Side-chain choices in a minibinder against a hydrolase

The target was a hydrolase, possibly one domain of a larger protein. Its site comprised two helical stretches, rich in nonpolar side chains but also bearing acidic ones, flanked by loops. The binder was a 63-residue miniprotein. All structures and outcomes described here were computed, and none was measured in an experiment.

Target sequence: MNNNNDDGPARRTAPTESVVPVPLSGPAGSVVRLPFAEQGPRTGLPVVLLHAVGDSWRSFEPLMAHLPDTLRVLAPSQRGHGGASCPPQGYRPAHFAADLAAFLDRTGVERAVLVGASSAGFTLRRFAAAEPGRVAGLVFLGSPAQLADKPGVAAIREWVDGLTDPLDPVAMRELVDSMVSRPLPEDFAELMTREAVRTPARVWRETFHGLLDEPPPARLGELTAPVLVIWGERDQILPRSDQDRLTAAFPRSTLLVHEGAGHVVQWDDPVRTAADLTVFTAACARRP

Starting binder sequence: MDLYEILKKQFGDEETQEELDEFYESGDEGDTRDFFQILFILFRTGDEDAVVRYIRRELRRRR

This is the structural model for those sequences.
């Protein structure tokens, strides 16, 4: 006795959680242990979901519930986030991109669609420039073209520089709520608040400083893989012009505007975001 | 960390600082949602007048 709703995402097994060690770049010889969630068949097209600063893989739980069960979805929590190892330094996009490369190696993924939320878009751009042959597609979800060029960047820098542990859960809850134009389910808002609070103040500061140092997107004319940019029209943090600059950097790019969504489109409308990704990944699978 | 003092430091205009004082005194104590709304207006635009317009609109809504 099944109906379409019961046979779909509501009946799929919850994502499997695992931990993978990736090497630290540089001398120490130690590893960064990355928790990650995985769902779907090992033979499916790999789709890797990269969270923004202060989040963890759990920021993708609503999206993952609506993605097709034919995709191999992998969502790591990145260094310093969500219970991952917290090295004393190395929180620049190049460090996150090196972790991504090692993550793909350790999980047996030769080539993937890479999805980056907000700040993770800088990681995608670094990775695609260094490893274009491993990119089946890129998806930017509410991602900045550059942070240092924003007129009021000093105010956010002052806020971040003033963070101390323990972080204030009331302030972090208000930050989580400010990411969307529609109210979040209470349990999810609480979850993401806990993830923000558990991100050490130092990681918030060093990650943000690394993002500020990133230049505007370089034109990457050699990348032949499709690129999707999704922007929430009600995004109170990033302007449309950032999205135009991102799309201009890639020869095969498309911009989709979510009229009712704010900064975190996969929170505001996970069903629509999943539908867009489903169409996009089908196009990536046809690649020669 | 006093989120309110961070915002006040961003404005050189004493009249805008006084309007921020009135705004935070008229709202719920500890309402940090207004902090991030104002912070993001400043981040994106750098425009003190846009902040004042937001504050005045919110004060009318709260009455």

In the starting model, the binder's third helix supplied most of the interface. Its Phe35, Phe36, Leu39, Phe40 and Phe43 covered a surface that included target Ala155, Ile156, Trp159, Leu175 and Ile237. The binder's first helix lay beside target Ala155, Glu158 and Trp159. Each design made one substitution in the running best, initially this starting binder, and was compared with it.

The first design changed binder Phe43 to Trp, and the bottom line was much poorer predicted binding. Phe43, in the third helix, had rested against target Lys150, Val153, Ile156 and Ile237, with a backbone hydrogen bond to Gly152. The Trp variant could not be placed reliably, so its contacts were unknown. The larger double ring may have been too bulky for this space.

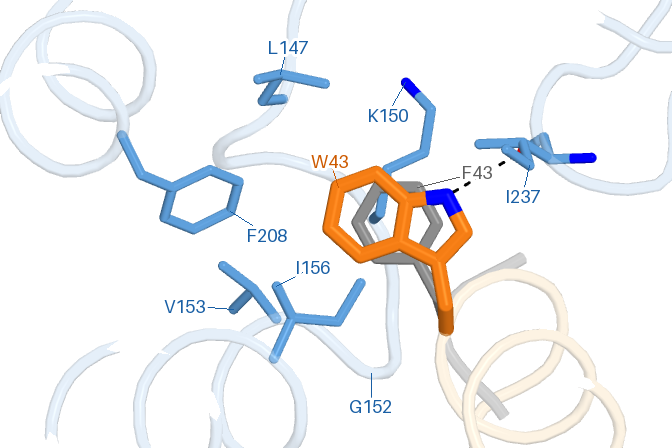
Phe43 to Trp near target Lys150, Val153, Ile156 and Ile237, with the old side chain gray, the new one orange and target residues blue. Throughout, dashed lines are the polar contacts of just the one model drawn; a bond that most other predictions lack is treated as absent in the text.

With Gln37 to Lys, also in the third helix, the binder was predicted to grip the target better. Gln37 had formed a hydrogen bond with target Gln236, whereas Lys37 found no lasting partner. Elsewhere, binder Phe40 gained packing against target Leu175, and binder Thr32 lost packing against Glu174. These shifts did not clearly explain the gain, although the original hydrogen bond appeared dispensable. This design became the running best.

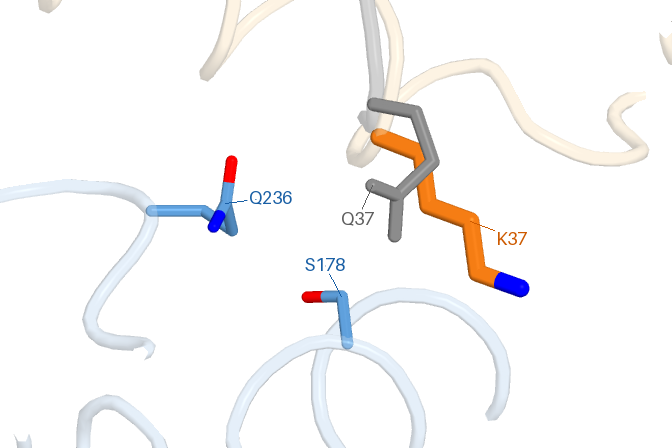
Gln37 to Lys, with target Ser178 and Gln236.

For Phe40 to His, the predicted call was worse. From the third helix, Phe40 had reached target Ile156, Leu175, Met179 and Ile237. His40 hydrogen-bonded to Ser178 and lay against Gln236 and Ile237, but gave up the other nonpolar partners. A smaller, more polar ring probably covered this greasy patch too poorly for a hydrogen bond to compensate.

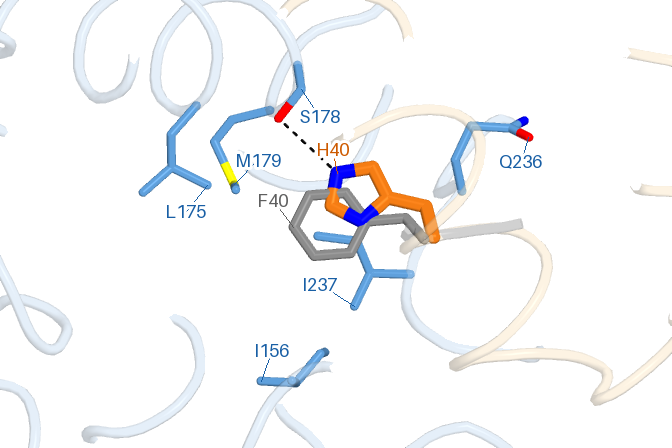
Phe40 to His, with target Ile156, Leu175, Ser178, Met179, Gln236 and Ile237.

Gly46 to Met pushed predicted binding downward. Gly46, in the loop after the third helix, had only grazed target Pro151, while Met46 settled against Pro151 and Gly152. The added contact did not account for the decline. Glycine can adopt backbone angles that strain other residues, and the loop may have needed that freedom.

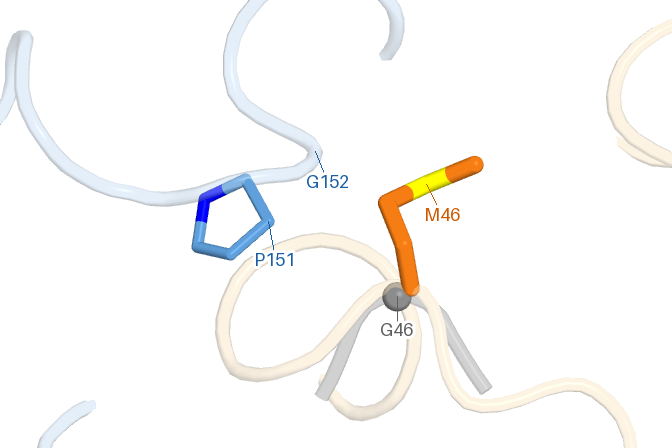
Gly46 to Met, with target Pro151 and Gly152.

Changing Arg44 to Met gave poorer binding in the prediction. Arg44, late in the third helix, had leaned on target Ile237 and Pro239. Met44 spread along that loop from Gln236 to Pro239, while binder Phe35 lost contact with target Trp159. Methionine lacks arginine's charge and hydrogen-bond donors, which may have suited the loop's backbone oxygens and acidic residues better than extra packing did.

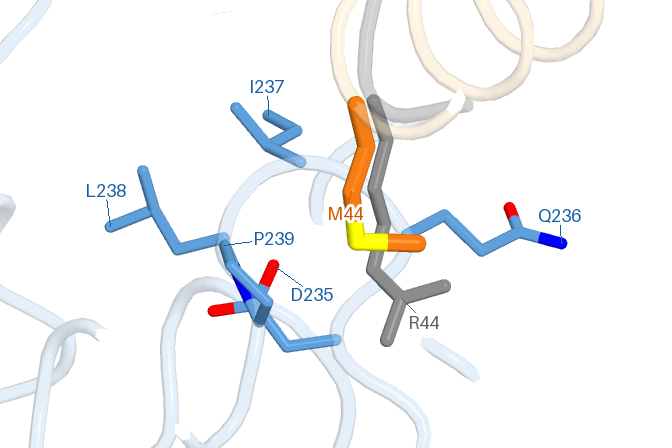
Arg44 to Met, with the target loop from Asp235 to Pro239.

With Gln10 to Phe, in the first helix, the modelled grip on the target was about the same. Gln10 had touched target Ala155, and the ring extended this to Ala154 and Glu158. The surface there was perhaps too shallow to reward a larger side chain. The running best kept Gln10.

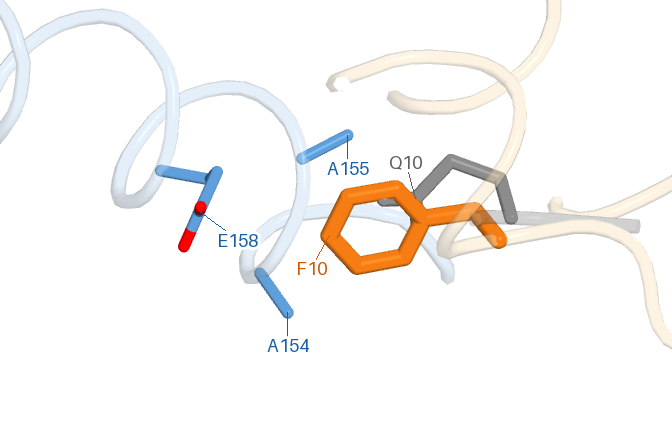
Gln10 to Phe, with target Ala154, Ala155 and Glu158.

For the neighboring Lys9 to Arg, the computed call was no real difference. Both side chains formed a salt bridge with target Glu158, suggesting that either positive group could serve. Lys9 stayed.

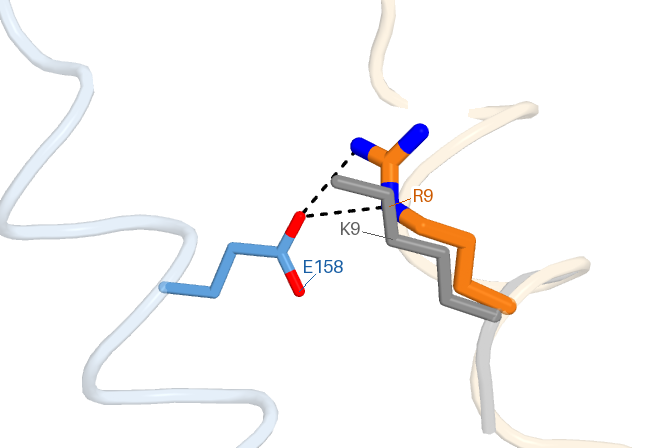
Lys9 to Arg, with target Glu158.

Phe40 to Leu drove predicted binding sharply downward. Of the ring's target partners, Ile156, Leu175, Met179 and Ile237, leucine retained only Ile237. Binder Phe35 also came away from target Trp159. Taken with the histidine result, this suggested that position 40 needed both nonpolar character and the reach of a phenyl ring.

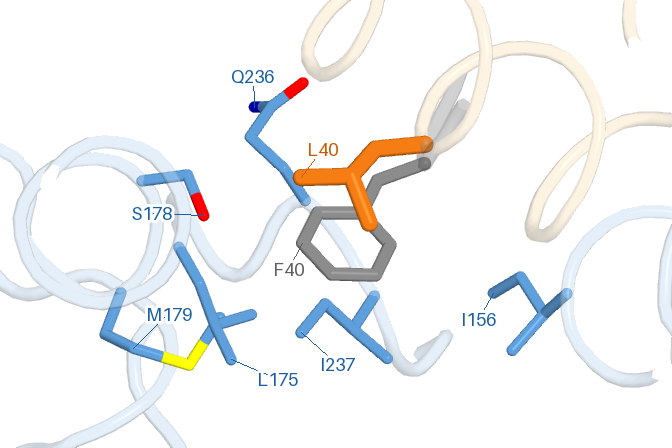
Phe40 to Leu, with target Ile156, Leu175, Met179 and Ile237.

The bottom line on Asp34 to His was that predicted binding was essentially unaffected. Asp34, in the third helix, had just brushed target Glu174, and His34 made no persistent contact with the target. The position probably lay too far from the interface to matter much, and Asp34 was retained.

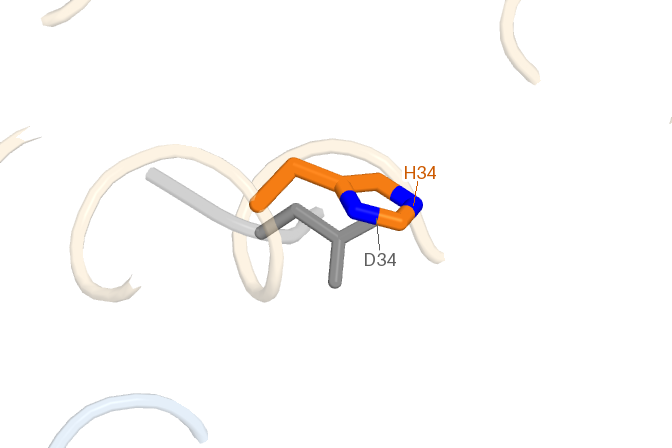
Asp34 to His, with no target residue near enough to be drawn.

With Phe43 to Met, the binder was expected to hold the target better. In the running best, Phe43 had contacted target Leu147, Lys150, Val153, Ile156 and Ile237, and its backbone had bonded to Gly152. Met43 kept only Lys150 and Ile156. Farther away, binder Ile6 moved from target Trp159 to Ala155, and binder Thr32 gained Ala171. Given the tryptophan result, a slim, flexible side chain may have fitted a tight space more comfortably and let the binder settle differently. Met43 joined Lys37 in the running best.

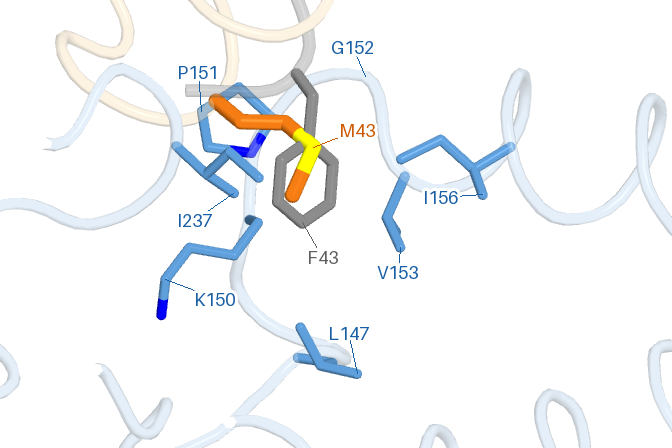
Phe43 to Met, with target Leu147, Lys150, Val153, Ile156 and Ile237.

For Gln10 to Lys, the predicted call was far worse. The first helix lost the contact between Gln10 and target Ala155, with no stable replacement, and binder Met1 withdrew from target Gly162 and Leu163. Since phenylalanine had been tolerated, this spot may have required an uncharged side chain able to lie against alanine. That reading was tentative, as the acidic target Glu158 was also nearby.

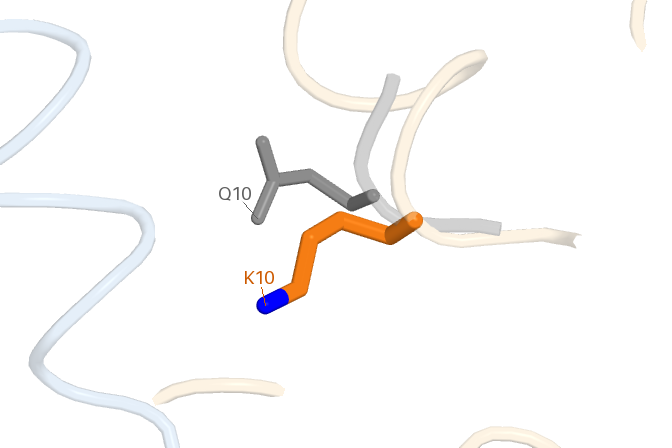
Gln10 to Lys, with the old binder overlaid on the new pose and no target residue near enough to be drawn.

Arg33 to Leu sent computed binding steeply downward. Early in the third helix, Arg33 had formed a salt bridge with target Asp177, along with packing and a backbone hydrogen bond at Glu174. Leu33 preserved the Glu174 interactions and touched Asp177 and Ser178, but could not pair charges. Placing a nonpolar group against this acidic patch was the likely cost.

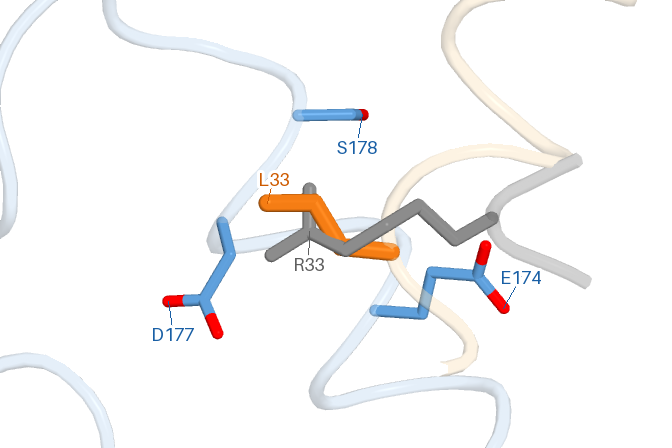
Arg33 to Leu, with target Glu174, Asp177 and Ser178.

Changing Phe35 to Tyr gave much poorer predicted binding. Phe35, in the third helix, had sat against target Ala155 and Trp159. Tyr35 held neither consistently, and binder Met1 lost target Trp159, Gly162 and Leu163. Tyrosine differs only by a hydroxyl, which may have lacked room or a hydrogen-bond partner in these nonpolar surroundings.

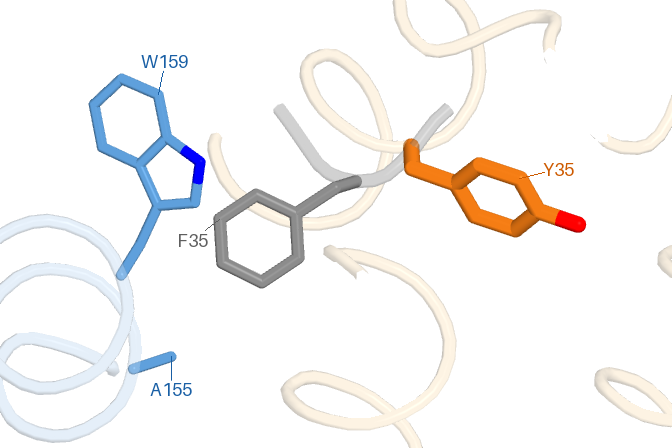
Phe35 to Tyr, with target Ala155 and Trp159.

With Leu39 to Ile, the modelled binder gripped the target better. Leu39, midway along the third helix, had contacted target Ala155, and Ile39 reached Ile156 as well. The two residues are equal in size, so branching nearer the backbone probably matched the surface more closely. This design became the running best.

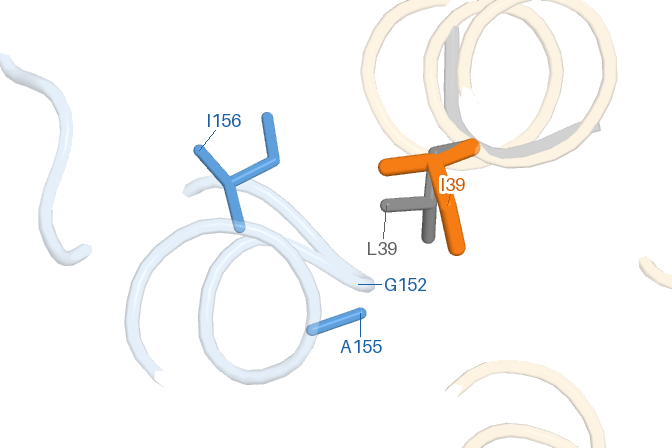
Leu39 to Ile, with target Gly152, Ala155 and Ile156.

The best design overall thus carried Gln37 to Lys, Phe43 to Met and Leu39 to Ile. It was predicted to bind far better than the starting binder, and its interface was modelled with confidence.

Final binder sequence: MDLYEILKKQFGDEETQEELDEFYESGDEGDTRDFFKIIFILMRTGDEDAVVRYIRRELRRRR

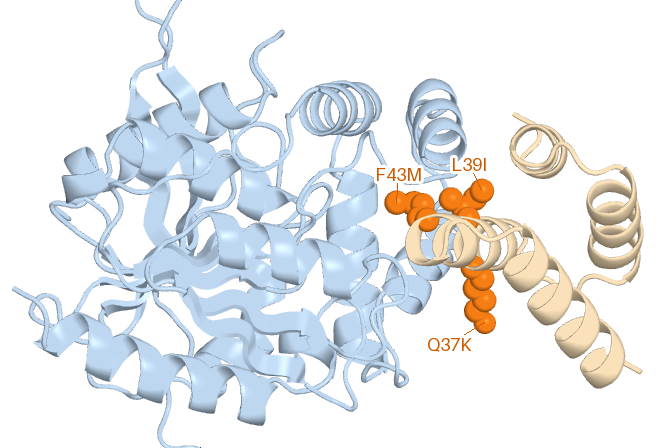
The whole final complex, with the target pale blue, the binder pale orange and the substituted side chains as orange spheres.

The predictions favored a closely fitted nonpolar face on the binder's third helix. Phe35 and the unvaried Phe36 covered target Trp159, Ile39 met Ala155 and Ile156, and flexible Met43 lay by Lys150 and Ile237. Position 40 favored phenylalanine, whose final contacts were with target Gln236 and Ile237.

Around that face, the predictions favored positive side chains near acidic groups. Lys or Arg at position 9 paired with target Glu158. Arg33 sat by Glu174, although its salt bridge to Asp177 was absent from the final model, and Arg44 hydrogen-bonded to the backbone of target Glu233, Asp235 and Leu238. Lys was preferred at 37 for unclear reasons, Gln or Phe served at 10, and position 34 accepted Asp or His.

The substitutions to avoid, by these predictions, were Trp at 43, Tyr at 35, His or Leu at 40, Lys at 10, Met at 46, and nonpolar replacements for Arg33 or Arg44. Matching shape and charge appeared to matter more than simply touching more of the target.